Designing an antibody Fv against an AfsR/SARP family regulator

The target is an AfsR/SARP family transcriptional regulator from Micromonosporaceae, possibly just one domain of it. The site is an arginine-rich surface of loops, a short strand and neighboring helical residues.

Target sequence: MTVQFRVLGPPEVVRNGRVVPLGGPKQQALLALFLLRPNRFVAAGWLVDALWDARPPASAQTTLRTYVAGLRRAVEPQRSHREPARVLRSHPRGYELRVDADAVDADGVLGG

Starting Fv: VH: EVQLVESGGGLVKPGGSLKLSCAASGFTFSRYFMSWVRQTPEKRLEWVAMIYDDGEYKYYPDSVKGRFTISRDNAKNTLYLQMSSLRSEDTAMYYCARIDEDMTLDYWGQGTLVTVSS VL: DIQMTQSPASQSASLGESVTITCLASQTVEDAVAWYQQKPGKSPQLLIYAASHLYDGVPSRFSGSGSGTKFSFKISSLQAEDFVSYYCQQDLTAPWTFGGGTKLEIK

Backbone model:
């Protein structure tokens, strides 16, 4: 199974040649925020501030955790329940979206 | 049927060295982050070391940094803790633990006892 | 380092009662708190993760709540096997730190 990211236009997850639904606008925005800094640490606090224009609700951290879980299901659907994610990895205080050089397109699906 | 079996504990003099092993079964070891946690004679739990699934990142508290090294052999489904410059305060039951996607210790072994005494 | 202050250190209760155990973090840990049960002579077992999520197979009489710095763990309708020790832990960041524990004893 191959997972690819389209970045020419709205960010998309492509799995086995098909676009994967990501849910609502916040989930799509989360993917975009990770794709701004691929293969780099992204702080959960920064994601919260960016997703809610620095006006987060009290539940923002829990909601972010739910959005991350959804994105993980999109990029690693074969991952066992509770198994650490390899593509959208956890780190202390944040996350890292791991993408291979061939997994991000310039005008389509490039890698896998 | 996740199983984590620690070994290598024992009595060691201060300044000595010891290597702990943890044999894993019942899950895909190479996909999980792993940790060592110790329990002191006073029953306090202390995190000791953590390693990512591919070994890329390792973390230690200041109390053991520079003296302990966590490592793993994914081909053998085994986690290790190399301990050196041991002190009396390192006396504890040492547990191997599995880390899940939420960075939480979801399975623990039964422990191996390390006693540091003259 | 983030200190986790767990209270009480010990608690007596009767079968069928409810008890609540508290952990206070010295700085925000968001919702990154886990609760563990430890039976005598055994290793800890995960009960609650992410402050309020029940781990698979854990009875529904166990519950957790809180965010930020104050967290609660509750056992409703105490069973005989529940009179053991409990620990909280923050798992937001290294060093991952535990509370001092609570021993629950039968009256």
């Amino acid at each position: 199974m191959t997972v690819q990211f389209r970045v020419l236009g709205p960010p998309e997850v492509v799995r086995n040649g098909r676009v994967v639904p990501l849910g609502g606008p916040k989930q799509q925005a989360l993917l975009a925020l990770f794709l701004l800094r691929p293969n780099r640490f992204v702080a959960a606090g920064w994601l919260v501030d960016a997703l809610w224009d620095a006006r987060p609700p009290a539940s923002a951290q829990t909601t972010l955790r739910t959005y991350v879980a959804g994105l993980r299901r999109a990029v690693e659907p074969q991952r066992s329940h509770r198994e650490p994610a390899r593509v959208l990895r956890s780190h202390p205080r944040g996350y890292e979206l791991r993408v291979d050089a061939d997994a991000v397109d310039a005008d389509g699906v490039l890698g896998g | 049927e996740v199983q984590l079996v620690e070994s290598g504990g024992g009595l060691v003099k201060p300044g000595g060295s010891l290597k702990l092993s943890c044999a894993a079964s019942g899950f895909t070891f190479s996909r999980y982050f792993m940790s060592w946690v110790r329990q002191t004679p006073e029953k306090r739990l202390e995190w000791v070391a953590m390693i990512y699934d591919d070994g890329e990142y390792k973390y230690y508290p200041d109390s053991v940094k520079g003296r302990f090294t966590i490592s793993r052999d994914n081909a053998k489904n085994t986690l290790y803790l190399q301990m050196s410059s041991l002190r009396s305060e390192d006396t504890a039951m040492y547990y191997c633990a599995r880390i899940d996607e939420d960075m939480t210790l979801d399975y623990w072994g039964q422990g191996t006892l390390v006693t540091v005494s003259s | 380092d983030i200190q986790m202050t767990q209270s009480p250190a010990s608690q007596s209760a009767s079968l069928g009662e409810s008890v609540t155990i508290t952990c206070l973090a010295s700085q925000t840990v968001e919702d990154a708190v886990a609760w563990y049960q430890q039976k005598p002579g055994k290793s800890p077992q995960l009960l609650i993760y992410a402050a309020s999520h029940l781990y698979d197979g854990v009875p529904s009489r166990f519950s957790g709540s809180g965010s930020g710095t104050k967290f609660s763990f509750k056992i409703s309708s105490l069973q005989a096997e529940d009179f053991v020790s409990y620990y909280c832990q923050q798992d937001l960041t290294a060093p991952w730190t535990f509370g001092g524990g609570t021993k629950l004893e039968i009256k």

Antibody residues carry a VH or VL prefix, and unprefixed residues belong to the target. Numbering runs sequentially along each chain. All structures and binding effects here are computed predictions, with no experimental measurements behind them. Each mutant is built on and compared with the running best, initially the starting Fv, and only mutations predicted to improve it are kept.

1. What does VH F33->W do in CDR-H1? Predicted binding is weaker. Phenylalanine rests against P84, and tryptophan reaches S90 as well. However, VH M103 loses its own contact with S90, and VH S30 loses a backbone hydrogen bond to R86, suggesting that the larger ring disturbs its neighbors.

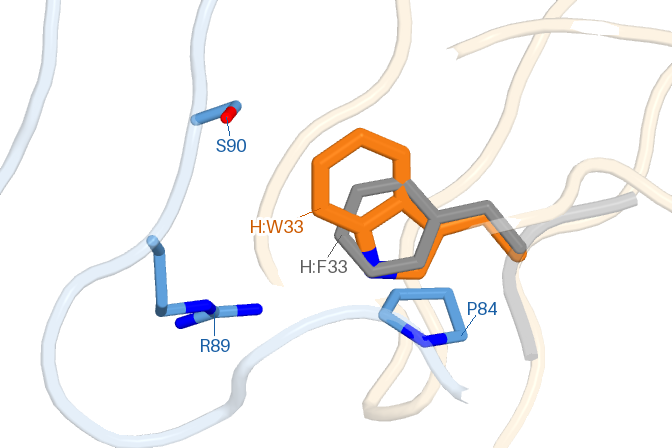
VH F33->W beside target P84, R89 and S90, with the old side chain gray, the new one orange and target residues blue. Here and below, any dashes link polar atoms that lie close in one sampled model; the text counts only contacts that most of the models share.

2. How does the framework mutation VL Y49->V fare? It brings a large predicted loss. Tyrosine lies against R82, whereas the short valine finds no lasting contact. New contacts elsewhere, including VH Y32 against R82, apparently cannot replace the ring.

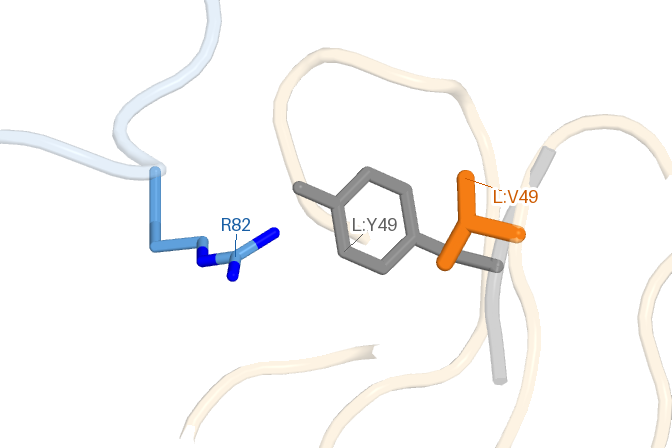
VL Y49->V beside target R82.

3. What follows from VH E56->S in CDR-H2? Predicted binding is about the same, so glutamate stays. Salt bridges to R89 and R98 give way to a glancing contact with R89. Either those bridges contribute little, or new contacts from VL D31 to Q61 and VL D56 to H81 compensate.

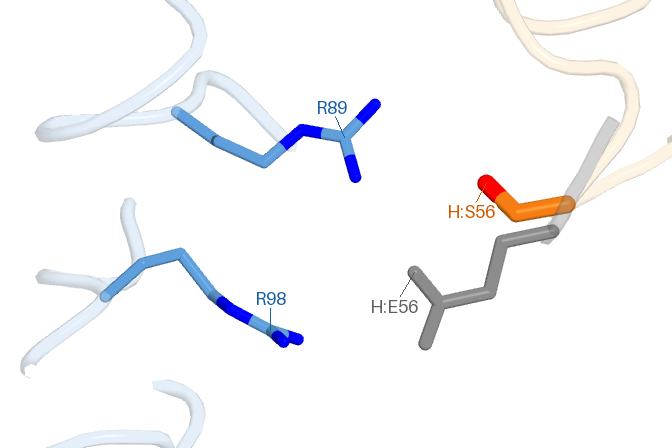
VH E56->S with target R89 and R98.

4. What about VH D102->W in CDR-H3? The calculation disfavors it. Aspartate forms a salt bridge with R65, while tryptophan only leans against it. An aromatic ring can partner arginine, but here a negative charge seems more useful. VH R31 also loses its salt bridge to E76.

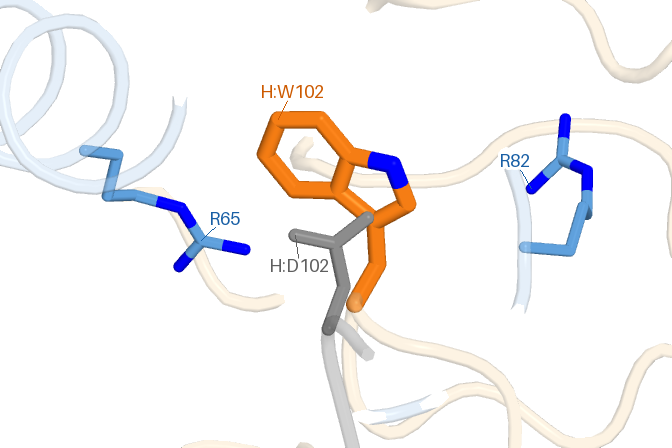
VH D102->W with target R65 and R82.

5. Where does VH E56->R lead? It is predicted to diminish binding. The bridges to R89 and R98 disappear, and a positive charge now sits near R98. Since serine gives up the same bridges without a net cost, repulsion is the likely difference.

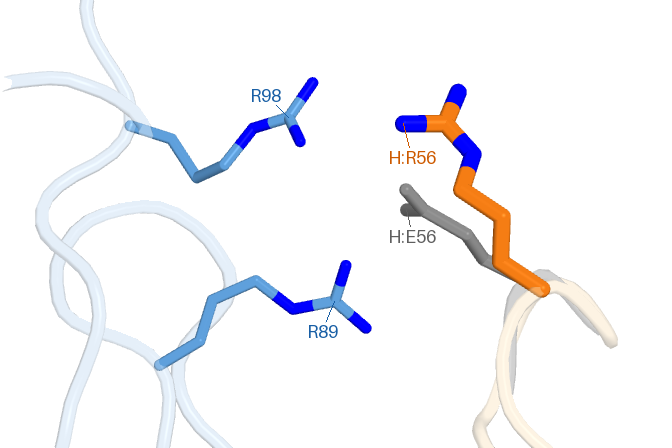
VH E56->R with target R89 and R98.

6. How does CDR-L3 respond to VL L92->M? The result is a predicted loss. Leucine presses against R93, and their backbones share a hydrogen bond. Methionine merely grazes P92 and R93, and that bond is gone. Perhaps the flexible, unbranched side chain holds the loop in place less well.

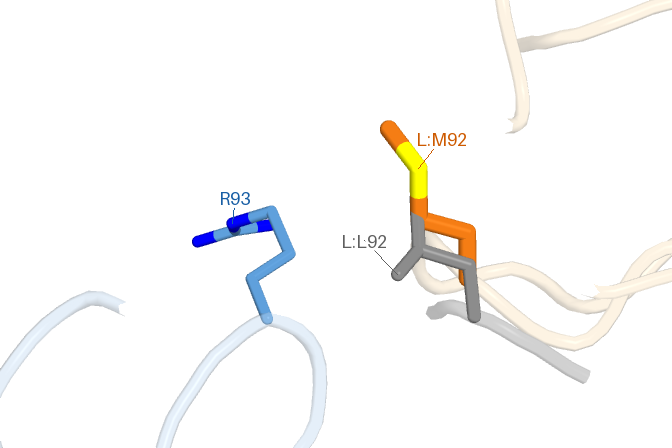
VL L92->M beside target R93.

7. What happens with VH Y32->F in CDR-H1? Predicted binding is essentially unchanged, and the running best keeps tyrosine. Both rings sit against E83 and P84, and phenylalanine also meets R82. The hydroxyl therefore appears dispensable at this position.

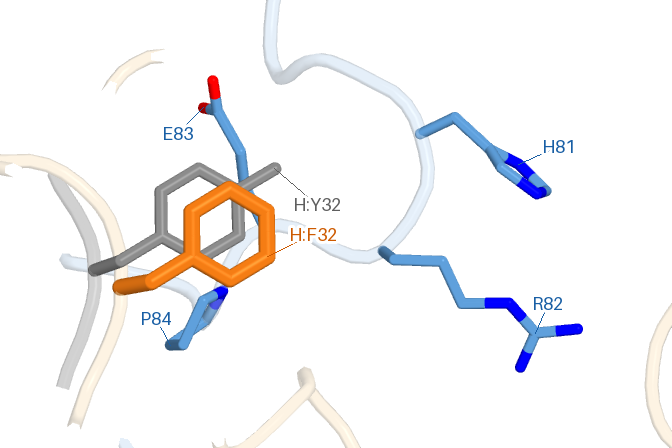
VH Y32->F with target H81, R82, E83 and P84.

8. And VH Y32->H? Predicted binding is much weaker. Histidine still touches E83 and P84, and VL even gains contacts with Q61 and H81, so the contacts do not explain the result. A smaller, more polar ring may simply suit this surface poorly.

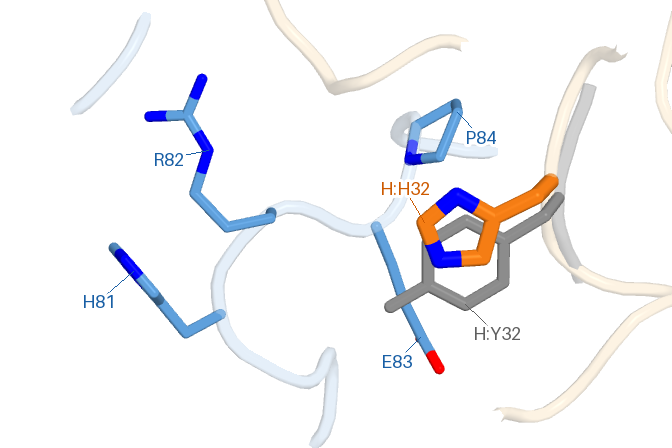
VH Y32->H with target H81, R82, E83 and P84.

9. What does VH Y52->F do in CDR-H2? It is strongly disfavored by the calculation. Tyrosine nestles against R89 and H91 and hydrogen-bonds to H91 and the S90 backbone. The mutant cannot be placed reliably on the target, so its contacts are unknown. Because only the hydroxyl is removed, its hydrogen bonding probably matters greatly.

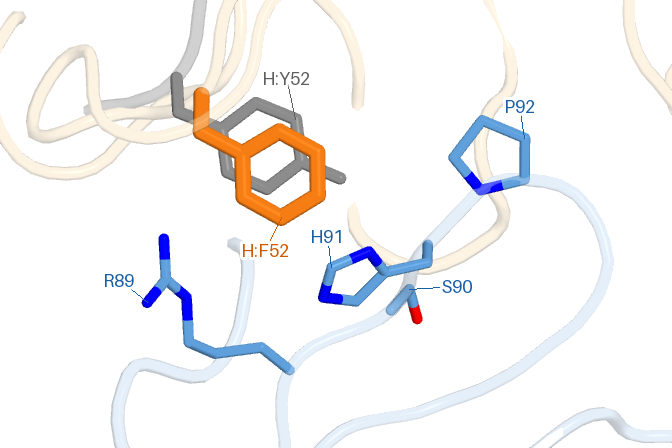
VH Y52->F with target R89, S90, H91 and P92.

10. Next door, how does VH D53->N fare? The predicted loss is large. Aspartate bridges both R86 and R89, while asparagine yields no dependable model of the complex. The two side chains are nearly the same size, which points to charge as the important property.

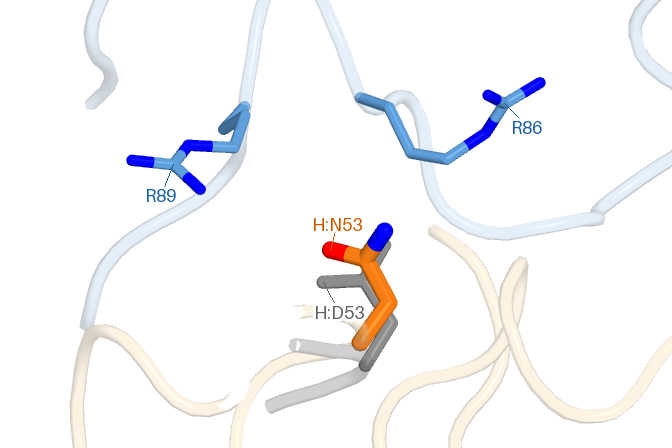
VH D53->N with target R86 and R89.

11. What comes of VL L92->V in CDR-L3? It gives a predicted gain, and this mutant becomes the running best. Valine preserves both the packing and the backbone hydrogen bond with R93, and VL T28 adds another backbone hydrogen bond to that arginine. Unlike methionine, a compact branched side chain may let R93 settle between the two loops.

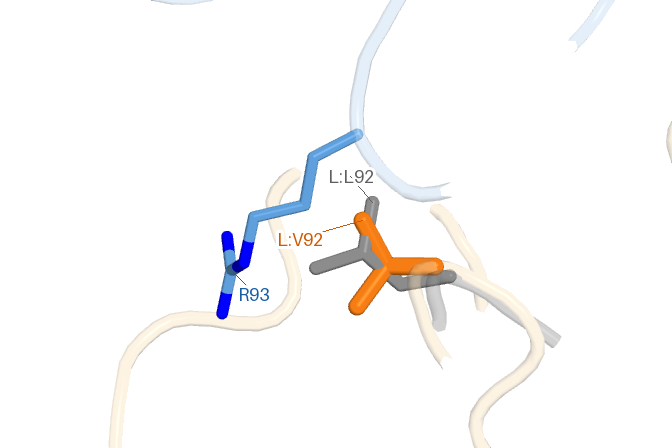
VL L92->V beside target R93.

12. How does CDR-H3 take VH E101->Y? The mutation is predicted to diminish binding sharply. Glutamate forms a salt bridge with R79, lies against R82, and makes backbone hydrogen bonds with R82 and S90. With tyrosine, the modelled arrangement is too uncertain to interpret. Lost charge, added bulk or both could be responsible.

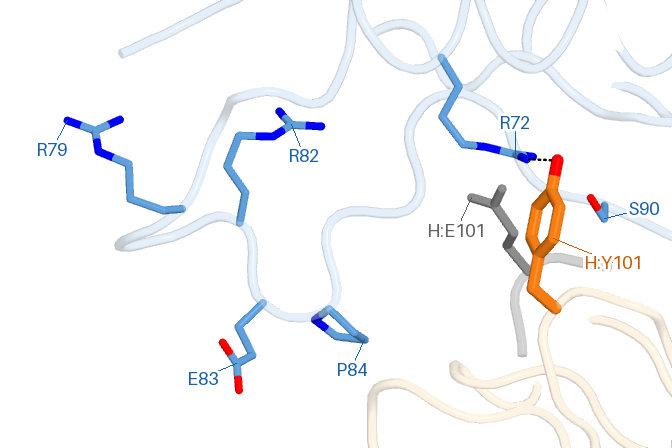
VH E101->Y amid target residues including R72, R79, R82 and S90.

13. With VL V92 in place, what does VH F33->W do? Predicted binding is again weaker. Tryptophan adds S90 to the existing P84 contact, this time with nothing lost elsewhere. The contacts leave this result unexplained, and the neighbor disturbance seen earlier cannot be the whole story.

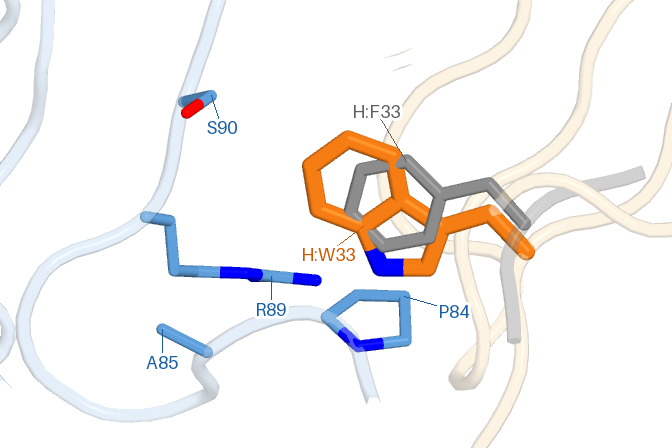
VH F33->W with target P84, A85, R89 and S90.

14. What about VH E101->I? The calculation strongly disfavors it. Where glutamate engages R79, R82 and S90, isoleucine gives no trustworthy placement of the Fv. Aromatic and aliphatic replacements fare alike, suggesting that this arginine-lined spot wants an acidic side chain.

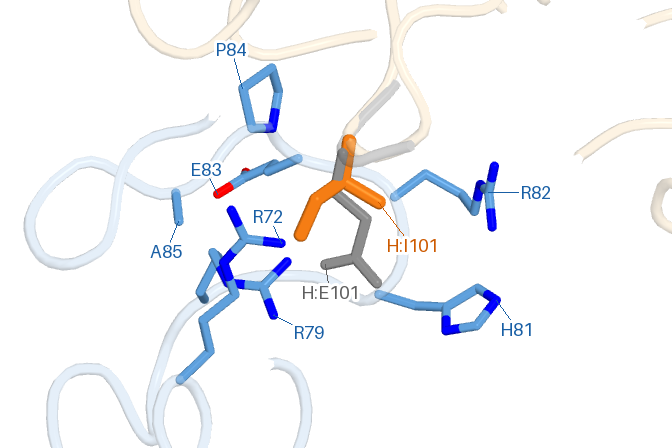
VH E101->I amid target residues including R72, R79 and R82.

15. In CDR-L1, where does VL D31->N lead? It leads to a large predicted loss. In the running best, aspartate touches Q61, hydrogen-bonds to T62 and forms a salt bridge with R65. Asparagine manages only a hydrogen bond to R65, while VL A50 loses contact with R65 and VH S30 loses its bond to R86. The charge probably anchors this helical patch.

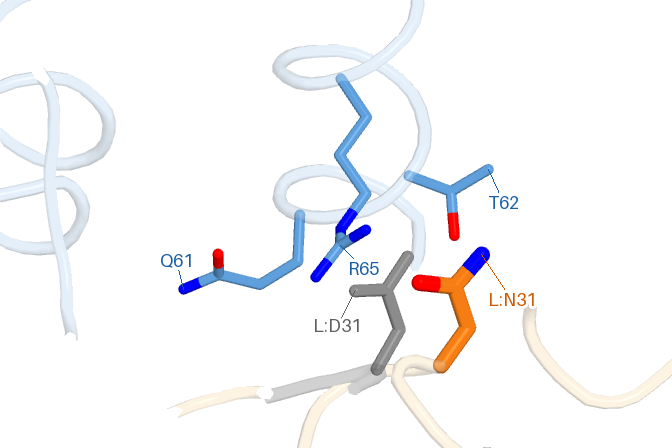
VL D31->N with target Q61, T62 and R65.

16. What is the effect of VH Y59->E in CDR-H2? Predicted binding is far weaker. Tyrosine covers P92, but glutamate has no steady partner. VH E56 also loses both salt bridges, and VH Y57 leaves H91, although new bridges to R72 and R82 form elsewhere. Even on a positively charged surface, proline seems to prefer a ring beside it.

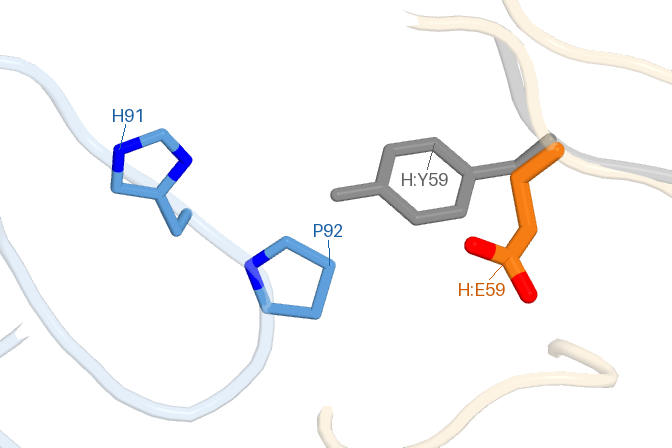
VH Y59->E with target H91 and P92.

17. How does VH Y32->W fare in CDR-H1? It is predicted to boost binding and is carried into the running best. Tryptophan keeps the contacts with E83 and P84 and adds R82. VH E101 gains a salt bridge and a backbone hydrogen bond with R72, while R82 trades its bridge to VH D102 for one to VH D106. Phenylalanine also reaches R82 without benefit, so the broader ring or the rearranged CDR-H3 contacts may make the difference.

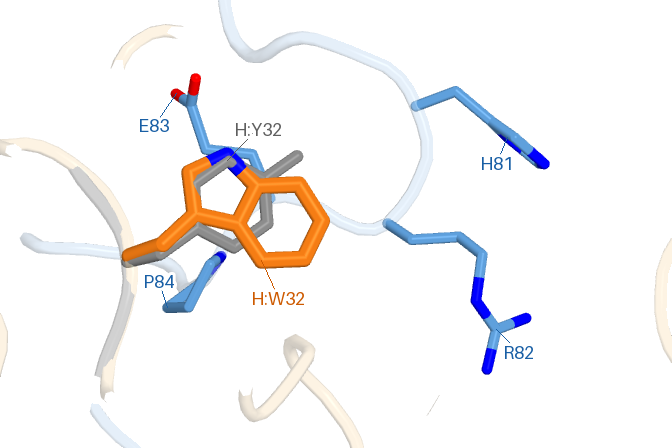
VH Y32->W with target H81, R82, E83 and P84.

The best design overall combines VL L92->V and VH Y32->W, and its predicted binding is far stronger than that of the starting Fv, with a confidently modelled interface.

Final Fv: VH: EVQLVESGGGLVKPGGSLKLSCAASGFTFSRWFMSWVRQTPEKRLEWVAMIYDDGEYKYYPDSVKGRFTISRDNAKNTLYLQMSSLRSEDTAMYYCARIDEDMTLDYWGQGTLVTVSS VL: DIQMTQSPASQSASLGESVTITCLASQTVEDAVAWYQQKPGKSPQLLIYAASHLYDGVPSRFSGSGSGTKFSFKISSLQAEDFVSYYCQQDVTAPWTFGGGTKLEIK

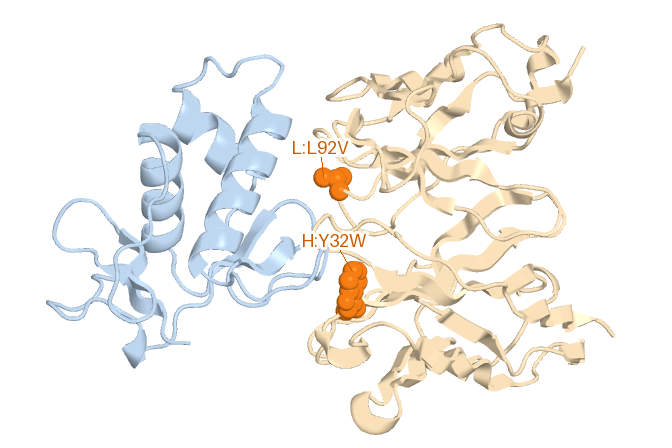
The whole final complex, with the target pale blue, the Fv pale orange and the side chains from VL L92->V and VH Y32->W as orange spheres.

What, then, does this target want? The predictions favor acidic side chains facing its arginines: VH D53 at R86 and R89, VH E101 at R72 and R79, and VL D31 and VH D102 at R65. They also favor rings in particular places: VH Y52 with its hydroxyl at S90 and H91, VL Y49 at R82, VH Y59 at P92, VH F33 at P84, and the broad VH W32 across R82 to P84. Beside R93, the compact VL V92 is preferred.

The calculations argue against neutralizing those acids, enlarging VH F33, or putting histidine at VH 32 or methionine at VL 92. VH 56 tolerates serine, but arginine there is disfavored. Finally, they discourage trading a contacting ring for a small or acidic side chain, however many arginines lie nearby.